Student: How does a small protein grip a site where exposed greasy side chains sit among histidines and charged groups?

Tutor: It has to cover the greasy parts while giving nearby polar groups suitable partners. Our target is a bacterial NAD(P)H-dependent oxidoreductase subunit E. All structures and outcomes here come from computation, not experiment.

Student: The target sequence is MAFRFNESELQQINTLLARYPSKMSATLPLLHMVQRREGWVSPDAIEEVARLLELTRIHVADVVSFYTMYHRKPIGKHLVSVCRTLCCQLVGQEDLSAYLRQRFSLADDHVATDPSGTFTVEHVECLGACGAGPVVIIDGQYHERVTVQQLGELLDSLQAAAGHSREAQGNG

The starting minibinder is SPYLKRIAPYMSEEQLKNALFHALGEGDLDALRILKNAPGVERVYRLFRQHGYEPYMQQIEAVR

The predicted pose of the binder on its target:
């Protein structure tokens, strides 16, 4: 299962490379593209990024481990990212984190997946949305001024949908 | 964002490191301009040099 960028992504990569002073400079944008589509940065994706940019696999892997926001393991069906930037902390982000830890029996840390494998919870720096805290990002969609009750309702809705056999490949 | 300029001076080195990489990945020139002037950036650059990340440092410093 080799990772490959699709046609739209390759076009974006070519545009980036035209603006950037070196191929190495595009490492982070390409890794962002990988994570945006796949939810995590697989070893196959690391190999493909390294190949395209003419870098060593070791360099790209080091970048992936250096920046804590890249996921190095597959994530659950839904990604719940809680902003921990100071501005969100000032308006009650910690209540959301505590709720998630209790609801999903999560370990302690920045990235954890619930026992059923449905939800992965992480903490992020949402630099562009800090004025609307507390912010939670669910599957790439921003939710602003989130209360614990609203978060619970959102998760309940997603959990009910996950219980349906939509696209579940029982023979696959 | 307007909050980044206010919080950048108080970021830990780990926060600043991650914010710089995030901004590089997003191509966010305004964020890079703010972050490169934050106190503690030279400590992050020392860490970059240990990892062979001089090209990323050069990219950050080229931002006008």
């Amino acid at each position: 299962m080799a990772f490959r960028f699709n046609e739209s992504e390759l076009q974006q990569i070519n545009t980036l490379l035209a603006r950037y002073p070196s191929k190495m400079s595009a490492t982070l944008p390409l890794l962002h593209m990988v994570q945006r589509r796949e939810g995590w940065v697989s070893p196959d994706a690391i190999e493909e990024v390294a190949r395209l940019l003419e870098l060593t696999r070791i360099h790209v892997a080091d970048v992936v481990s250096f920046y804590t926001m890249y996921h190095r393991k597959p994530i659950g069906k839904h990604l719940v990212s809680v902003c921990r930037t100071l501005c969100c902390q000032l308006v009650g982000q910690e209540d959301l984190s505590a709720y998630l830890r209790q609801r999903f029996s999560l370990a302690d840390d920045h990235v954890a997946t619930d026992p059923s494998g449905t939800f992965t919870v992480e903490h992020v720096e949402c630099l562009g949305a800090c004025g609307a805290g507390p912010v939670v990002i669910i599957d790439g969609q921003y939710h602003e001024r989130v209360t614990v009750q609203q978060l619970g309702e959102l998760l309940d809705s997603l959990q009910a949908a996950a219980g349906h056999s939509r696209e579940a490949q029982g023979n696959g | 964002s307007p909050y980044l300029k206010r919080i950048a001076p108080y970021m830990s080195e780990e926060q600043l490191k991650n914010a710089l990489f995030h901004a590089l990945g997003e191509g966010d020139l305004d964020a890079l301009r703010i972050l490169k002037n934050a106190p503690g950036v030279e400590r992050v650059y020392r860490l970059f040099r240990q990892h062979g990340y001089e090209p990323y440092m050069q990219q950050i410093e080229a931002v006008r």

Each candidate alters the incumbent, the best design so far. I name binder residues and the target residues they touch. Leu4 has no steady contact. Is Leu4 to Phe likely to hurt the interaction?

Tutor: No, it probably stays about the same, so the incumbent remains. Phe4 finds no steady partner either.

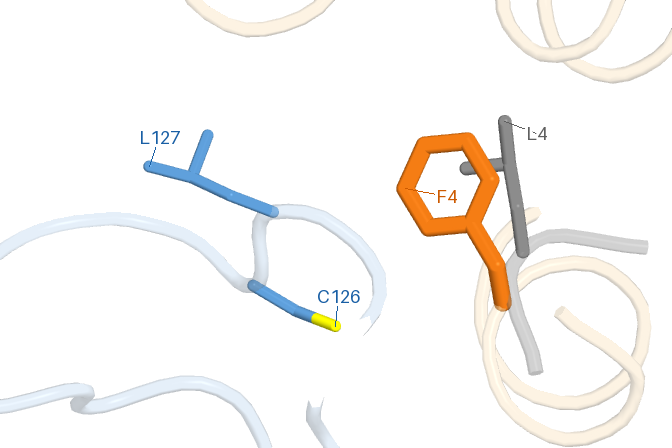
Leu4 to Phe near target Cys126 and Leu127, with the old side chain gray, the new one orange and target residues blue. Dashes in these pictures mark polar contacts in a single prediction; the text counts only contacts that most of the models share.

Student: Do Leu4 to Val, Phe21 to Met and Tyr53 to Phe leave binding intact? Phe21 rests on Leu28, Val63, Phe66 and Tyr67. Tyr53 lies against His59, Val63 and Phe66, hydrogen bonding to Asp62 and the backbone.

Tutor: Yes, and predicted binding improves, so all three carry forward. Val4 reaches Leu127, Met21 keeps all but Val63, and Phe53 stays on its patch without the hydrogen bonds. The hydroxyl seems dispensable, but no single change can take the credit.

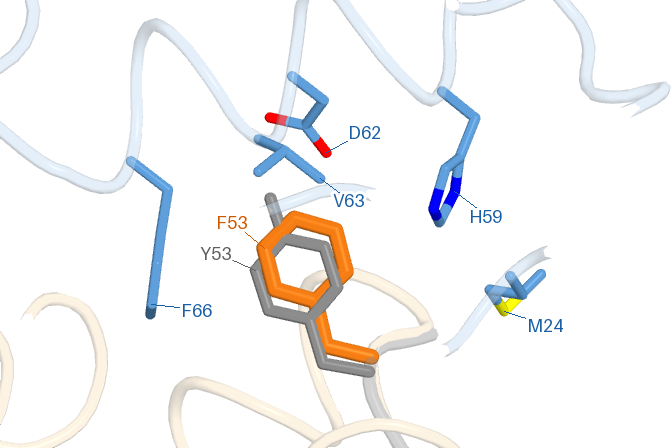
Tyr53 to Phe beside target His59, Asp62, Val63 and Phe66.

Student: Do Gly25 to Ala, Val41 to Ile and Phe53 to Leu make a weaker binder? Gly25 grazes Leu28, Pro29 and His32, Val41 has no steady partner, and Phe53 covers His59, Asp62, Val63 and Phe66.

Tutor: Yes, weaker in the model. Ala25 meets Leu28 and His32, but Leu53 keeps only Phe66. Binder Glu26 leaves His32, and binder His51 loses its hydrogen bond to Asp62. These losses may add up.

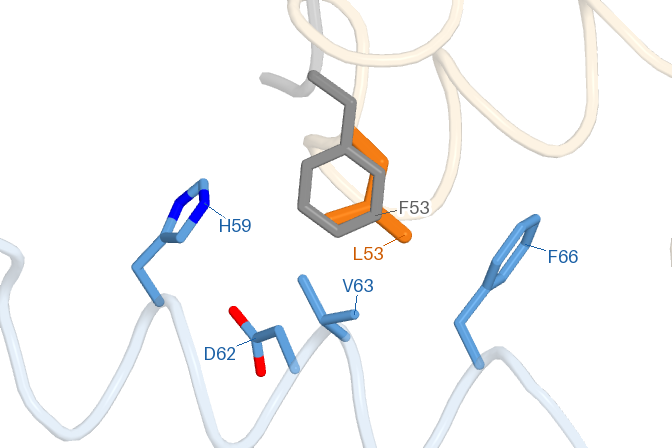
Phe53 to Leu with target His59, Asp62, Val63 and Phe66.

Student: Is Phe53 to Leu likely to hurt alongside Tyr3 to Leu and His22 to Glu? Tyr3 touches Cys130, and His22 leans on and hydrogen bonds to Tyr67.

Tutor: No, the interaction probably changes little, and the incumbent stays. Leu3 keeps Cys130, Leu53 holds Val63 and Phe66, and Glu22 hydrogen bonds to both His32 and Tyr67, perhaps offsetting the lost ring.

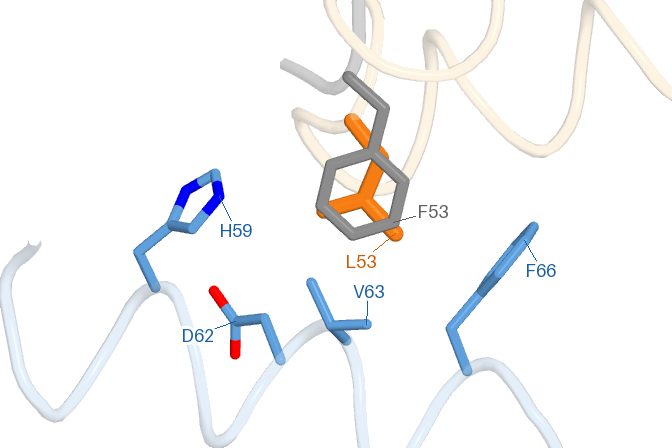
Phe53 to Leu next to target His59, Asp62, Val63 and Phe66.

Student: Do His22 to Glu, Gly25 to Val and Glu26 to His leave binding intact? Glu26 rests on His32 and forms a salt bridge with Arg36.

Tutor: No, they impair predicted binding. Val25 meets Leu28, His32 and Tyr67, but Glu22 makes no hydrogen bonds and His26 only brushes His32. Crowding and the lost salt bridge are plausible causes.

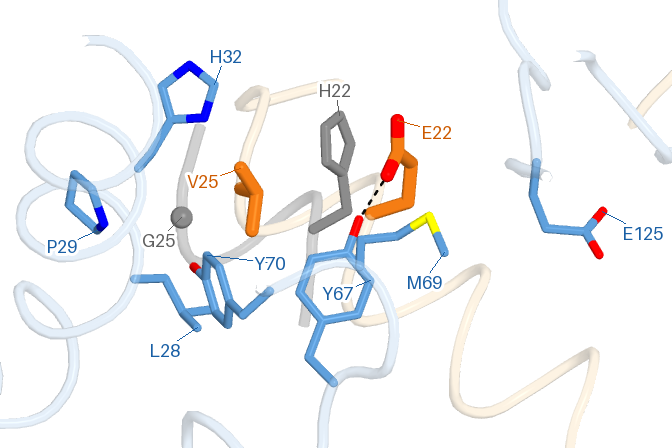
Gly25 to Val and His22 to Glu near target Leu28, His32 and Tyr67.

Student: Do Ile7 to Met, Phe53 to Asn and Gln59 to Asn weaken it? Ile7 skims Thr85 and Leu127, Phe53 covers its patch, and Gln59 touches Ser25.

Tutor: Yes, the prediction is far worse. No reliable bound arrangement emerges, so contacts cannot explain it, though a small polar asparagine seems ill suited to Val63 and Phe66.

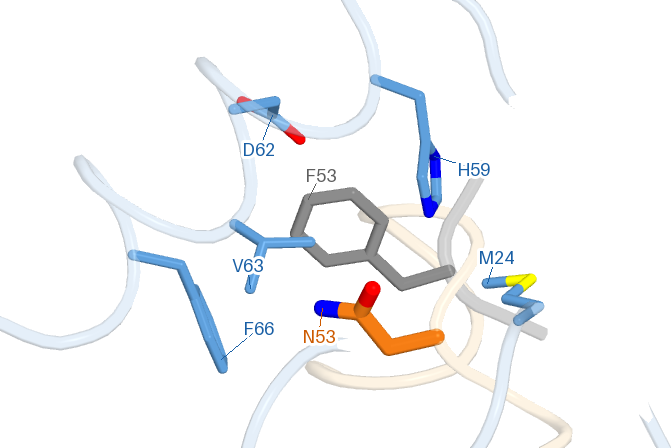
Phe53 to Asn beside target His59, Asp62, Val63 and Phe66.

Student: Are Val4 to Phe, Gln15 to Asn and Met21 to Trp likely to hurt? Val4 touches Leu127, Gln15 hydrogen bonds to Glu125, and Met21 sits on Leu28, Phe66 and Tyr67.

Tutor: Yes, they likely do. Phe4 keeps Leu127, and Trp21 adds Val63, including a backbone hydrogen bond, but shorter Asn15 loses its bond to Glu125. That loss or tryptophan's bulk could be responsible.

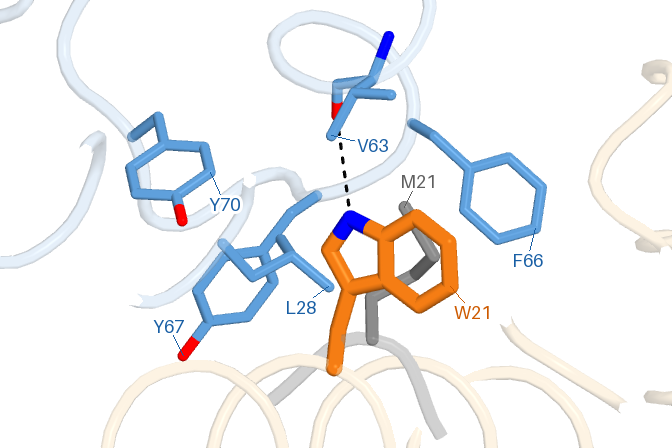
Met21 to Trp among target Leu28, Val63, Phe66 and Tyr67.

Student: Do Ser1 to Gln, Met11 to Trp and Leu47 to Tyr leave binding intact? Ser1 grazes Leu127 and Gly128, Met11 grazes Leu127, and Leu47 presses on Phe66.

Tutor: No, modelled binding suffers. Trp11 settles against Leu127 and the others keep their partners, so the contacts leave this unexplained.

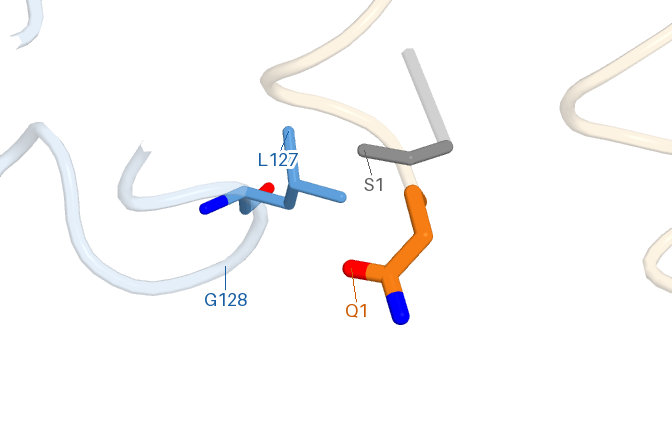
Ser1 to Gln near target Leu127 and Gly128.

Student: Pro55 rests on Met24. Does Pro55 to Glu make a weaker binder?

Tutor: No, predicted binding is about unchanged, and proline stays. Glu55 keeps Met24 and hydrogen bonds to Ser22, a bond that may gain little over bonding with water.

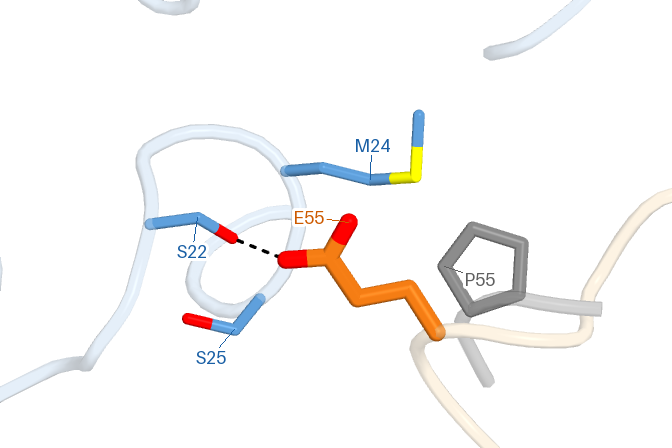
Pro55 to Glu beside target Ser22, Met24 and Ser25.

Student: Are Tyr3 to Glu, Glu14 to Asn and Gly25 to Ala likely to hurt? Tyr3 touches Cys130, Glu14 skims Thr68, and Gly25 lies lightly by Leu28, Pro29 and His32.

Tutor: Yes, they probably do. Glu3 keeps Cys130, Asn14 has no steady partner, and Ala25 meets Leu28 and His32. Binder Asn18 slips off Tyr67, while Glu26 loses His32 and Arg36. Glu26 also left His32 in the earlier alanine candidate, suggesting that position 25 has little room.

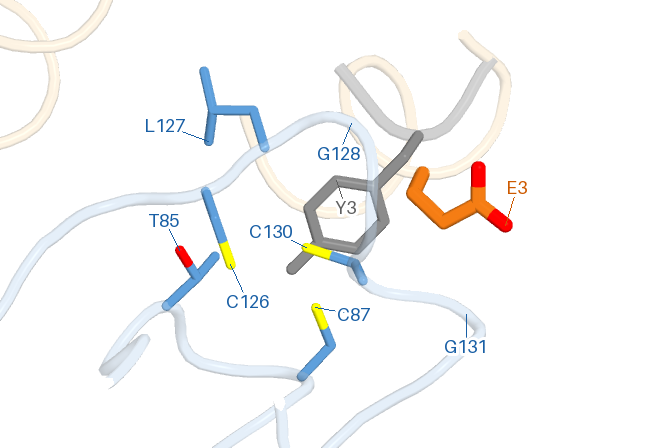
Tyr3 to Glu near target Leu127, Gly128, Cys130 and Gly131.

Student: His22 hydrogen bonds to Tyr67. Does His22 to Asp leave binding intact?

Tutor: Yes, and it improves the prediction, giving a new incumbent. Asp22 keeps Tyr67 and adds a hydrogen bond to His32. Its short carboxylate apparently suits accepting bonds from both, and this change acts alone.

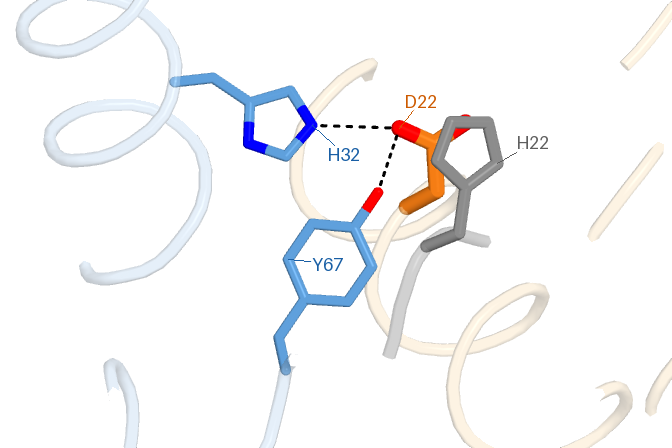
His22 to Asp with target His32 and Tyr67.

Student: Do Glu14 to Met, Leu24 to Val and Phe48 to Leu weaken it? They currently graze Thr68, touch Leu28 and touch Phe66, respectively.

Tutor: Yes, it is predicted to be weaker. Met14 has no steady contact. Val24 and Leu48 keep their partners, but binder Met21 loses Leu28. Smaller side chains may loosen the hydrophobic packing.

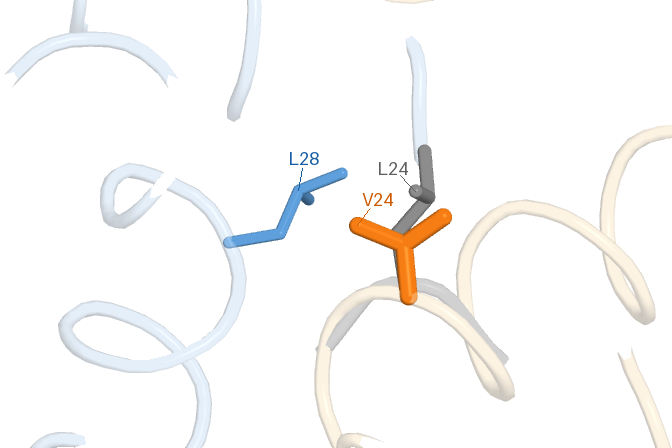
Leu24 to Val beside target Leu28.

Student: Are Gln15 to Lys, Leu47 to Ile and Phe48 to Val likely to hurt? Gln15 now rests on Leu127, and the other two on Phe66.

Tutor: Yes, likely a great deal. Lys15 reaches Glu125 and the Cys126 backbone. Ile47 and Val48 still touch Phe66, but binder Tyr56 shifts, losing Thr27 and its hydrogen bond to His59. Side chains branched near the backbone may fit this helix poorly.

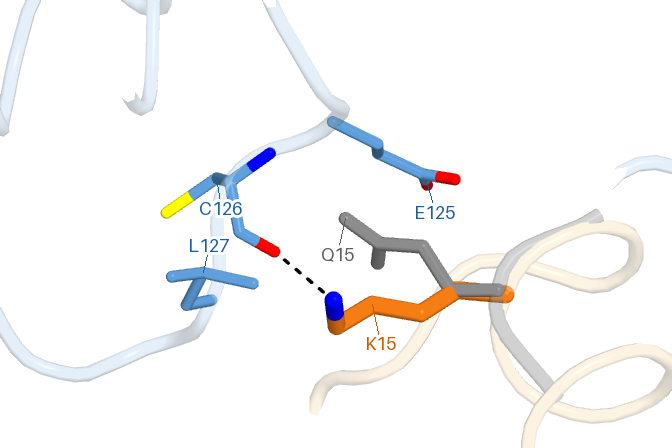
Gln15 to Lys near target Glu125, Cys126 and Leu127.

Student: Do Lys17 to Leu, Asp22 to Glu and Gln59 to Asn leave binding intact? Lys17 and Gln59 lie against Phe66 and Ser25, respectively, hydrogen bonding to their backbones. Asp22 links His32 and Tyr67.

Tutor: No, computed binding falls sharply. Glu22 keeps both hydrogen bonds, but Leu17 and Asn59 lose theirs, and binder Asn18 loses its bond to Thr68. Those polar anchors may matter together.

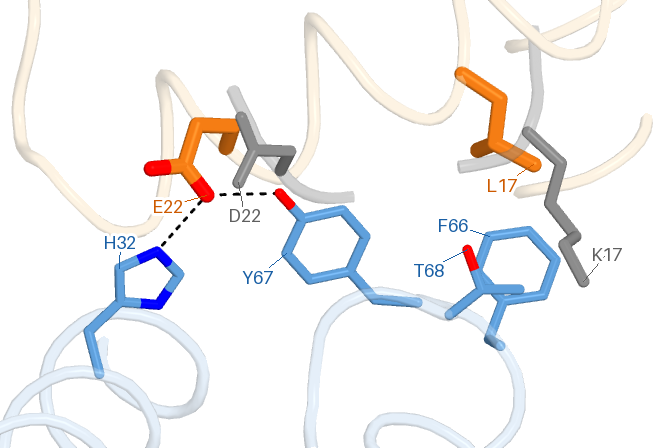
Asp22 to Glu and Lys17 to Leu with target His32, Phe66, Tyr67 and Thr68.

Student: Do Glu14 to Arg, Glu26 to Pro and Gly52 to Ser make a weaker binder? Glu14 skims Thr68, Glu26 holds His32 and Arg36, and Gly52 grazes His59.

Tutor: Yes, much weaker in the model. Arg14 gains a salt bridge with Glu125 and Ser52 still grazes His59, but Pro26 gives up both partners and binder Asp22 loses His32. Proline may also distort the helix.

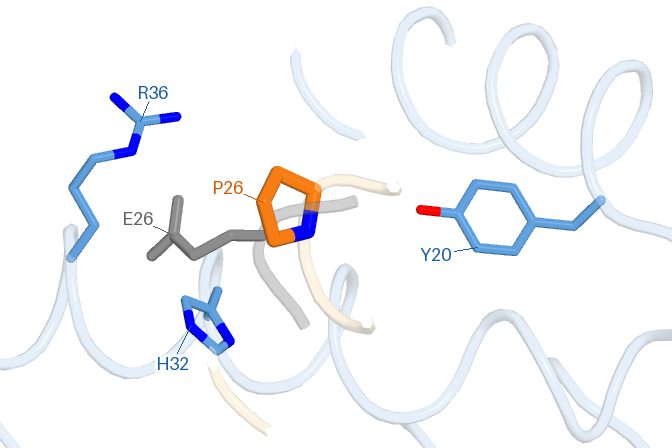
Glu26 to Pro near target Tyr20, His32 and Arg36.

Student: Are Lys17 to Trp, Asp22 to Phe and His51 to Tyr likely to hurt? They hydrogen bond, in order, to the Phe66 backbone, to His32 and Tyr67, and to Asp62.

Tutor: Yes, probably severely. The model finds no trustworthy placement, so I can only infer that bulky rings suit these polar positions poorly.

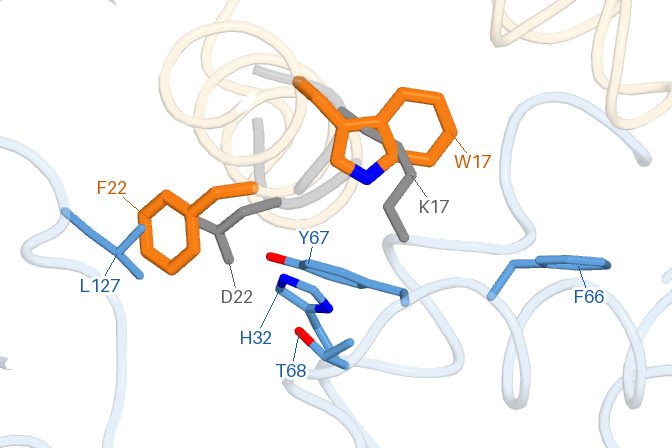
Asp22 to Phe and Lys17 to Trp near target His32, Phe66, Tyr67 and Thr68.

Student: Which design comes out best?

Tutor: The one carrying Leu4 to Val, Phe21 to Met, His22 to Asp and Tyr53 to Phe, predicted to be far better than the start: SPYVKRIAPYMSEEQLKNALMDALGEGDLDALRILKNAPGVERVYRLFRQHGFEPYMQQIEAVR

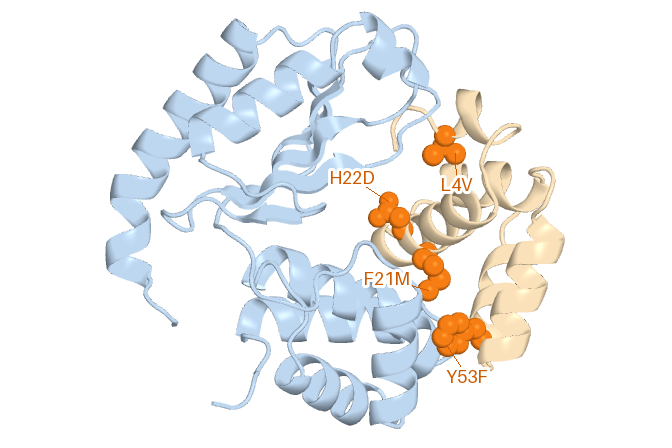
The final complex, with the target pale blue, the binder pale orange and changed side chains as orange spheres.

Student: What does this target want from a binder?

Tutor: The predictions favor hydrophobic cover for target Leu28, Val63, Phe66 and Tyr67, supplied by binder Met21, Leu24, Leu47, Phe48, Phe53 and Tyr56. Around it they favor carboxylates: Asp22 facing His32 and Tyr67, and Glu26 facing Arg36. Binder Lys17, Asn18, His51 and Gln59 add hydrogen bonds.

They lean against enlarging binder Gly25, shrinking Leu24 or Phe48, making position 53 small and polar, and replacing the polar anchors with proline or bulky rings. Those warnings come from grouped changes, so the individual culprits remain uncertain.